Shaping a minibinder against a putative glutaredoxin

A tryptophan stands out among the alanines, aliphatic side chains and glutamates that form much of this site on a putative glutaredoxin family protein from Gammaproteobacteria. A 65-residue minibinder faces the site with two helices. All structures and binding effects described here are inferred by computation, not observed in experiments.

Target sequence: MIRIYGIASCDTCRKARQWLTSAGIEHAWIDLRTDGITRERLEQWREVLGDAALINKRSKTWRDFDTKQRQATEADPLPVLVDHPTLIKRPILETPTTTLAGFSAARYEAALAGAD

Starting binder: SYHGGYEARKIARQLRAAFNVLRTMRRRIRQLRRRGEHHKARAAARLYRRLYRRVMRRYRNYLAQ

This is the structural model for those sequences.
Amino acid sequence: MIRIYGIASCDTCRKARQWLTSAGIEHAWIDLRTDGITRERLEQWREVLGDAALINKRSKTWRDFDTKQRQATEADPLPVLVDHPTLIKRPILETPTTTLAGFSAARYEAALAGAD
Amino acid sequence: SYHGGYEARKIARQLRAAFNVLRTMRRRIRQLRRRGEHHKARAAARLYRRLYRRVMRRYRNYLAQ
Repeated sequence: MIRIYGIASCDTCRKARQWLTSAGIEHAWIDLRTDGITRERLEQWREVLGDAALINKRSKTWRDFDTKQRQATEADPLPVLVDHPTLIKRPILETPTTTLAGFSAARYEAALAGAD
Repeated sequence: SYHGGYEARKIARQLRAAFNVLRTMRRRIRQLRRRGEHHKARAAARLYRRLYRRVMRRYRNYLAQ
């Protein structure tokens, strides 16, 4: 099953969902705020993407964090990301074969073809 | 070899997933055509052909092992 995770108000998430729908790609939408996210799922994403790719440092939440909070998040991100979904890099596309952060039509096409 | 066996089974699973994507896309394209959404159907068909070529290239490489 193909899943896309994100925040409903995020423009990049809307673009990714629209691309998938217009392409005729069956997928599930999971809203990180309203549906939540488990530590186990975040750990799986961390293993594929790495910590740096998982943290959205362009979010208002990150900009509002003080130095102590930012350092704590970089040292151990998963508890913070569970509590603050807007800090999660988005959209996240899960396919049977890979996980992608952010939206790129070219990267989505490669993933859907079973590549890499 | 056992390395070839494991990798071959992994690639086979990936190809099955990719073929399932292509199948559902064909169903969706047919739905769009039945609903008269011809611009959307043509756009989806162009993407389908690109994905089909990529999947078939991978499949041929897999069979050549």

Each round makes one or more swaps in the template, the best binder so far. Swapped residues belong to the binder, and the partners they touch belong to the target.

1. Q: Binder Arg50, on helix 2, forms a salt bridge with target Glu109. What does p.Arg50Lys do? A: It scores about level with the template, which stays. Lys50 keeps the bridge and also rests against Glu109, so either positive side chain seems to serve.

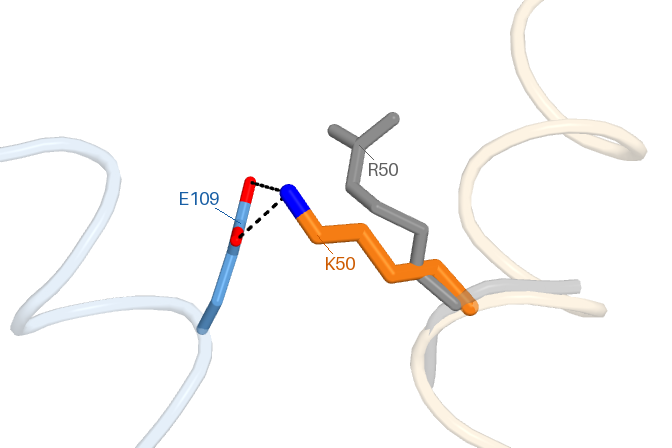
The p.Arg50Lys swap beside target Glu109, with the old side chain in gray, the new one in orange and the target in blue. Dashes in these pictures mark polar contacts in a single prediction; the description keeps to bonds found in a majority of the models.

2. Q: On helix 1, Arg28 lies against target Gly24. How does p.Arg28Glu fare? A: The modelled interaction gets much weaker, and the swap is dropped. The binder can no longer be placed reliably. One possible cause is repulsion between the new carboxylate and nearby target Glu26.

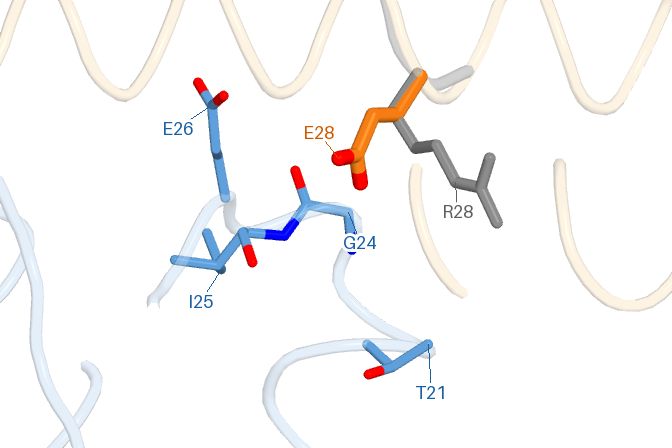
The p.Arg28Glu swap overlaid on the template's pose, near target Gly24, Ile25 and Glu26.

3. Q: Arg54, on helix 2, leans on target Ala113. What follows from p.Arg54His? A: The variant scores far below the template and has no dependable bound arrangement. A rigid ring may fit poorly where a flexible chain lay along the target helix.

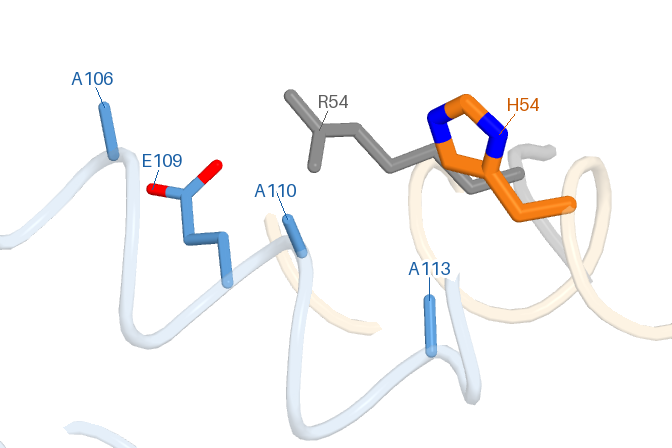
The p.Arg54His swap with target Ala106, Glu109, Ala110 and Ala113.

4. Q: What if the same arginine, against target Ala113, undergoes p.Arg54Lys? A: This is predicted to be tolerated, with no real gain, so the template keeps arginine. Lys54 holds the Ala113 contact, probably through its methylene groups, and adds a salt bridge to target Glu109 that brings no evident benefit.

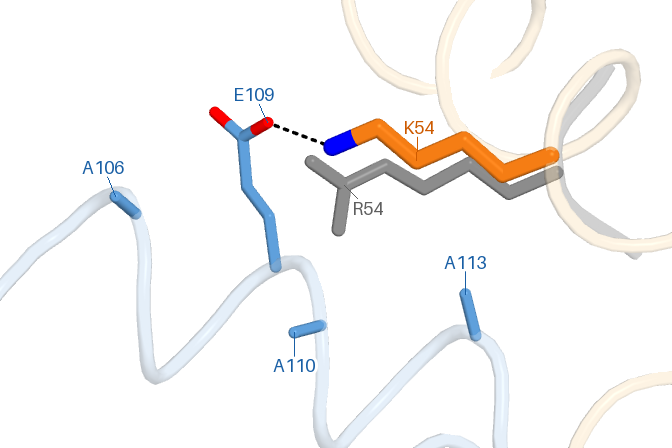
The p.Arg54Lys swap with target Ala106, Glu109, Ala110 and Ala113.

5. Q: Thr24 on helix 1 grazes target Gly24 and Glu26. On helix 2, Ala44 meets target Ala23, and Arg58 hydrogen-bonds to the backbone of target Gly114. What comes of p.Thr24Tyr/p.Ala44Phe/p.Arg58Asp? A: The set is predicted to be severely damaging and is discarded. No trustworthy complex emerges. Aromatic bulk or the loss of a hydrogen-bond donor could be responsible, but this round cannot separate them.

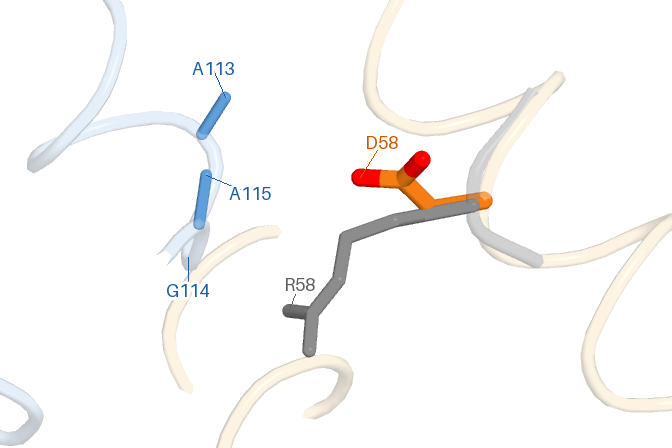
The p.Arg58Asp swap overlaid on the template's pose, near target Ala113, Gly114 and Ala115.

6. Q: Ala17 and Ala18 on helix 1 touch target Pro96 and Ala113 respectively, while Leu51 on helix 2 sits against target Glu109 and Leu112. How does p.Ala17Ile/p.Ala18Thr/p.Leu51Lys compare? A: It scores far below the template, and its placement is uncertain. Lysine may bring charge into a nonpolar contact, and two beta-branched residues may strain helix 1, though no single swap can be blamed.

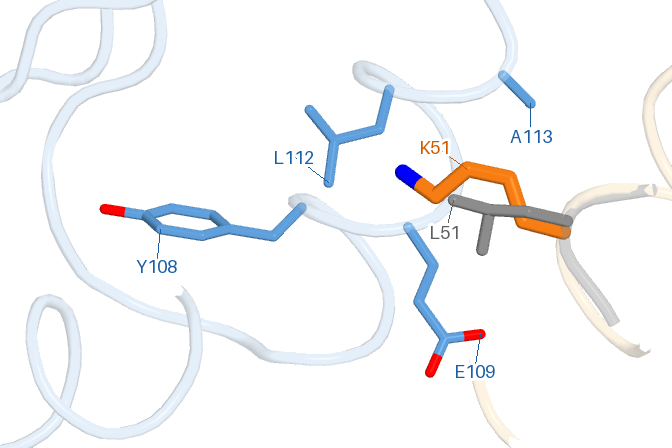
The p.Leu51Lys swap overlaid on the template's pose, near target Tyr108, Glu109, Leu112 and Ala113.

7. Q: Met25, on helix 1, nestles against target Ile25. What is the effect of p.Met25Lys? A: The modelled interaction weakens sharply, so methionine stays. No convincing bound position is found. Lysine has a similar length, but its charged tip is probably costly to shield from water beside an isoleucine.

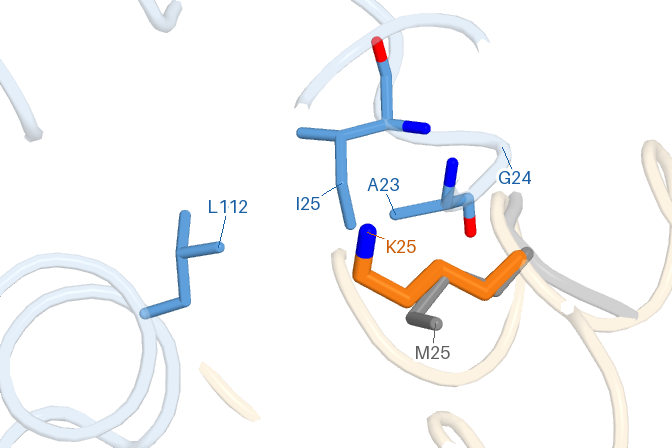
The p.Met25Lys swap overlaid on the template's pose, near target Ala23, Ile25 and Leu112.

8. Q: Ala44 contacts target Ala23. What does p.Ala44Tyr do alone? A: It is predicted to be highly damaging and is not kept. The complex becomes uncertain, perhaps because a ring cannot fit where a methyl group did. The phenylalanine of round 5 may have the same difficulty.

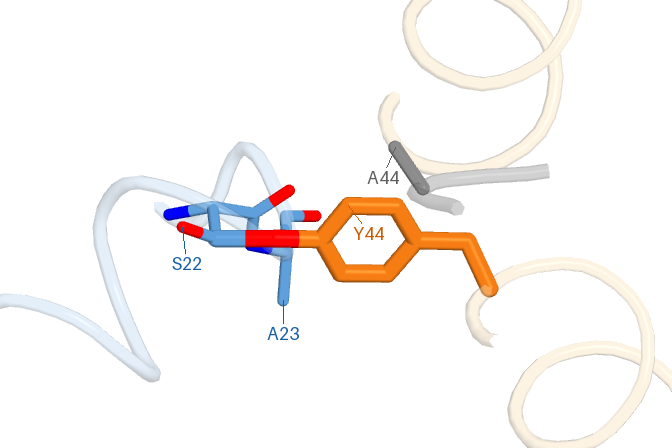
The p.Ala44Tyr swap with target Ser22 and Ala23.

9. Q: Thr24 only brushes target Gly24 and Glu26. How does p.Thr24Gln fare? A: It scores far above the template and replaces it. Gln24 lies against Glu26 and hydrogen-bonds to both its backbone and its side chain, suggesting that the longer amide reaches partners threonine cannot. Elsewhere, binder Val21 gains contact with target Ile25, and binder Met25 and Arg28 with target Ala23, which binder Leu47 leaves.

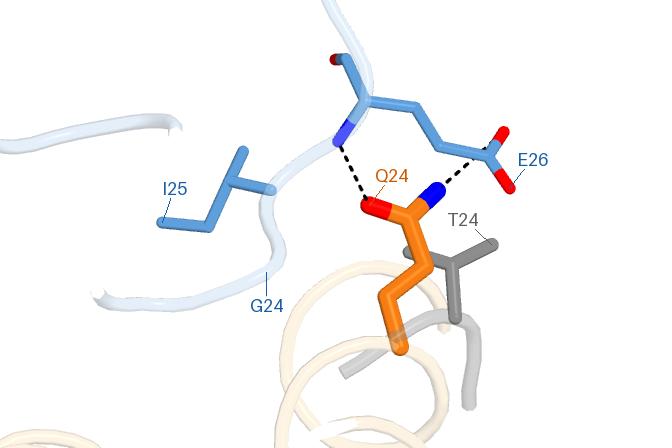
The p.Thr24Gln swap with target Gly24, Ile25 and Glu26.

10. Q: Gln24 now hydrogen-bonds to target Glu26. What happens with p.Gln24Arg? A: The modelled interaction gets far weaker, and glutamine remains. Despite the prospect of pairing opposite charges, the binder has no reliable placement. The size and hydrogen-bonding geometry of the amide probably matter more here.

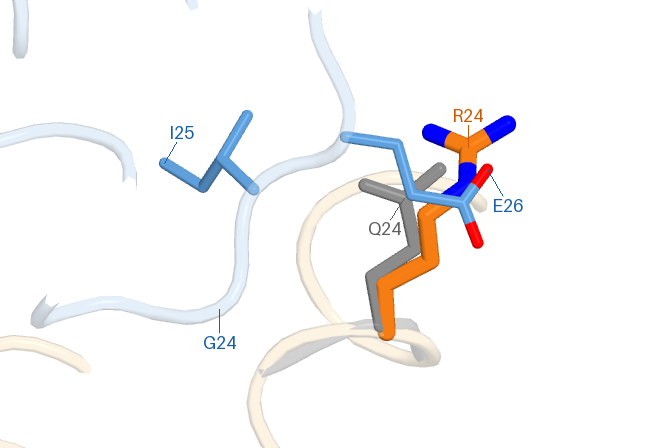
The p.Gln24Arg swap overlaid on the template's pose, near target Gly24, Ile25 and Glu26.

11. Q: Arg50 still pairs with target Glu109. What does p.Arg50Val change? A: The variant scores below the template and is set aside. Val50 hardly reaches Glu109 and cannot form a salt bridge. Since lysine is tolerated in round 1, a long, positive side chain appears useful at this position.

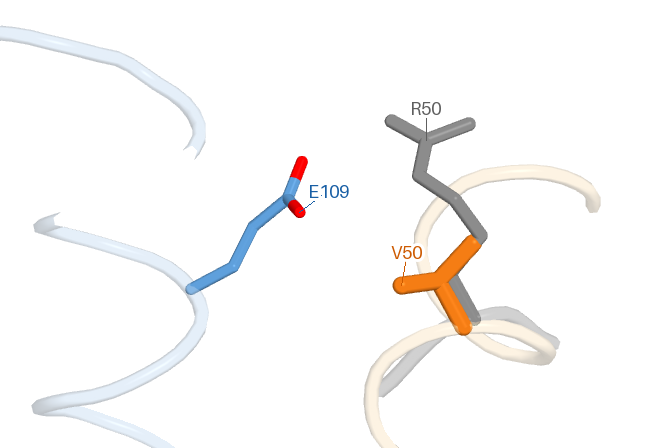
The p.Arg50Val swap with target Glu109.

12. Q: Arg27, on helix 1, makes a salt bridge with target Glu26. How does p.Arg27Lys compare? A: The modelled interaction is essentially unchanged, and the template stands. Lys27 has no consistent contact with the target, which suggests that this particular bridge contributes little.

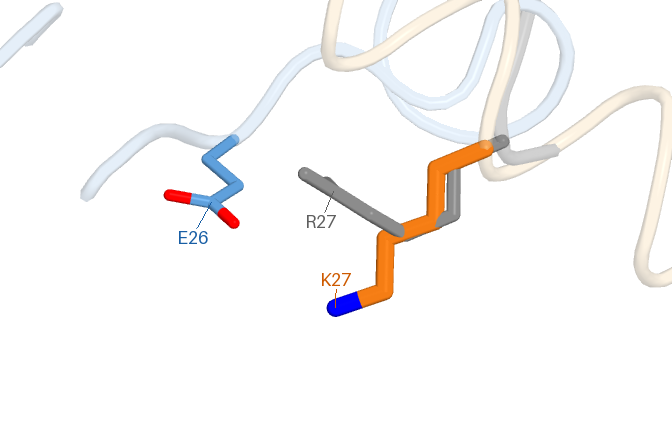
The p.Arg27Lys swap with target Glu26.

13. Q: Leu47, on helix 2, rests on target Trp19 and Glu109. What follows from p.Leu47Pro? A: The swap is predicted to be advantageous and enters the template. Pro47 only skims those residues, but binder Val21 gains contact with target Leu112, and binder Arg50 and Arg54 settle against Glu109. Binder Gln24 loses its hydrogen bond to the side chain of target Glu26. Proline often disturbs helices, and here it may let the binder seat itself differently.

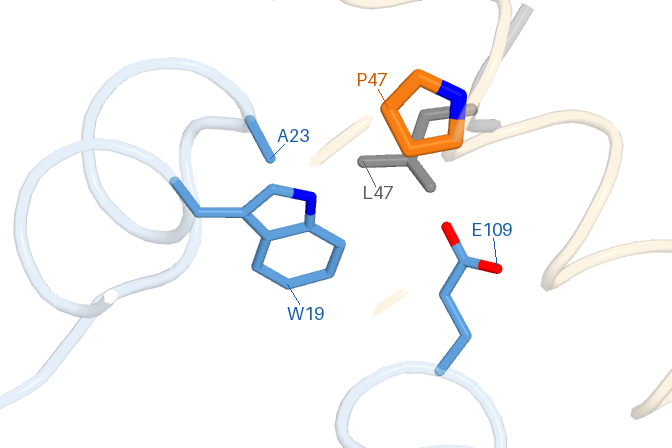
The p.Leu47Pro swap with target Trp19, Ala23 and Glu109.

14. Q: Gln14, on helix 1, touches target Thr97 and Gly114 and hydrogen-bonds to the latter's backbone. What does p.Gln14Lys do? A: It scores roughly the same as the template and is not adopted. Lys14 touches both residues but trades the hydrogen bond for a salt bridge with target Asp116, apparently an even exchange.

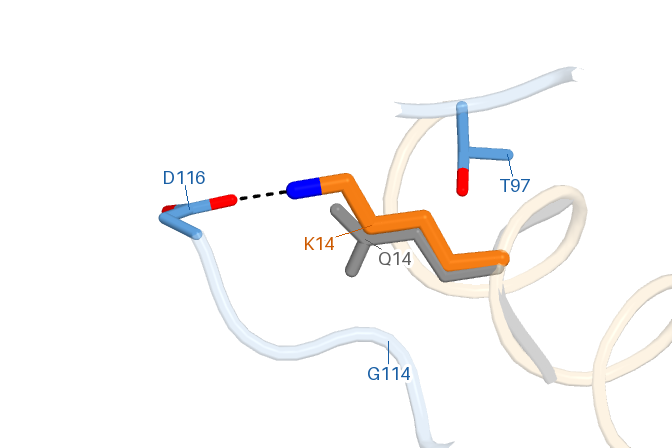
The p.Gln14Lys swap with target Thr97, Gly114 and Asp116.

15. Q: Ala17 now just grazes target Thr97, and Arg28 lies on target Ala23 and Gly24. Arg58 touches target Gly114 and hydrogen-bonds to the backbone there and at Ala113. What comes of p.Ala17Leu/p.Arg28Lys/p.Arg58Lys? A: The modelled interaction gets stronger, and all three swaps join the template. Leu17 fits against target Ile2, Thr95 and Pro96, Lys28 keeps arginine's contacts, and Lys58 touches Gly114 without the hydrogen bonds. Binder Ala18 loses contact with target Ala113. Leucine's added nonpolar surface is a plausible source of the gain, but no variant isolates it.

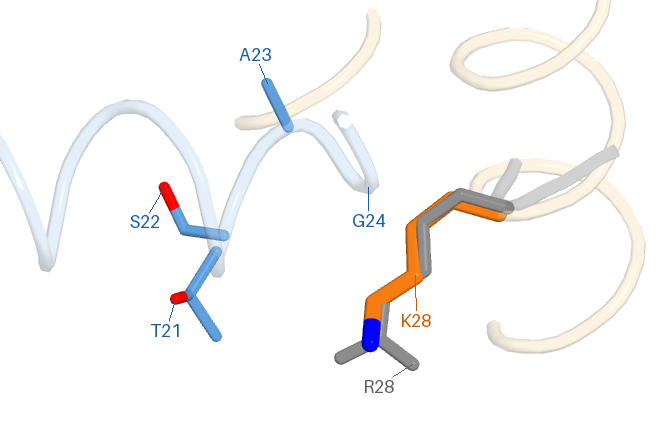
The p.Arg28Lys swap with target Thr21, Ser22, Ala23 and Gly24.

16. Q: Arg54 now stretches across target Glu109, Ala110 and Ala113. How does p.Arg54Ile fare? A: It is predicted to be tolerated, scoring about level, and the template stays. Ile54 keeps only the Ala113 contact, and binder Lys58 parts from target Gly114. Taken with rounds 3 and 4, this suggests that aliphatic contact with Ala113 matters more than charge.

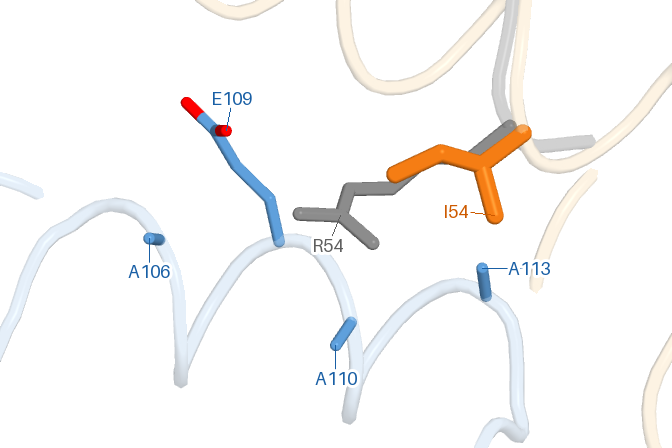
The p.Arg54Ile swap with target Ala106, Glu109, Ala110 and Ala113.

17. Q: Val21, on helix 1, sits against target Ile25 and Leu112. What is the effect of p.Val21Arg? A: The variant scores far below the template and is dropped. No credible bound arrangement remains, probably because a long, charged side chain cannot be accommodated against these nonpolar residues.

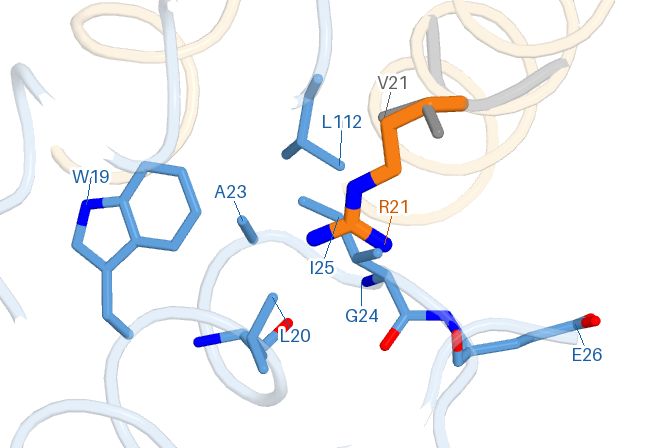
The p.Val21Arg swap overlaid on the template's pose, near target Trp19, Leu20, Ile25 and Leu112.

The best design is the template from round 15, which scores far above the start and carries p.Ala17Leu/p.Thr24Gln/p.Arg28Lys/p.Leu47Pro/p.Arg58Lys.

Final binder: SYHGGYEARKIARQLRLAFNVLRQMRRKIRQLRRRGEHHKARAAARPYRRLYRRVMRKYRNYLAQ

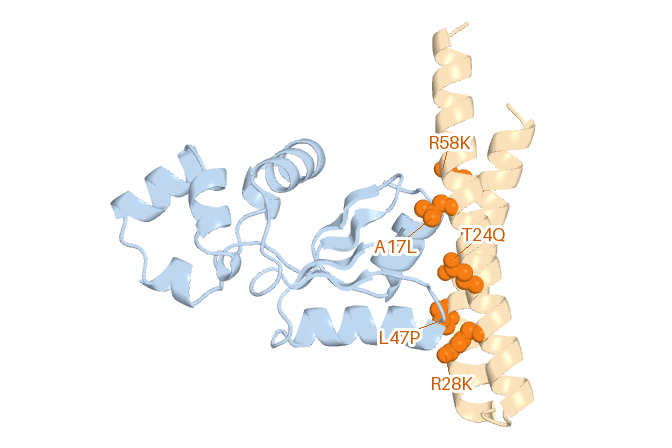
The whole final complex, with the target in pale blue, the binder in pale orange and side chains that differ from the start as orange spheres.

In the confidently modelled final interface, the predictions favor a nonpolar core. On helix 1, binder Val21 and Met25 together cover target Ala23, Ile25 and Leu112, while Leu17 reaches target Ile2, Thr95 and Pro96. On helix 2, binder Leu51, Val55 and the aliphatic part of residue 54 gather around target Ala113, with arginine, lysine or isoleucine acceptable at 54. Proline is favored over leucine at binder position 47, beside target Trp19, possibly for its effect on other contacts.

Around that core, the predictions favor glutamine at binder position 24, hydrogen-bonded to the backbone of target Glu26, and arginine or lysine at 50, paired with target Glu109. Both positive residues also appear workable at binder positions 27, 28 and 58, and position 14 accepts glutamine or lysine.

The swaps predicted to weaken binding on their own are arginine at binder position 21 or 24, lysine at 25, glutamate at 28, tyrosine at 44, valine at 50 and histidine at 54. Lysine at 51 and aspartate at 58 also merit caution, although each appears only in combination with other swaps.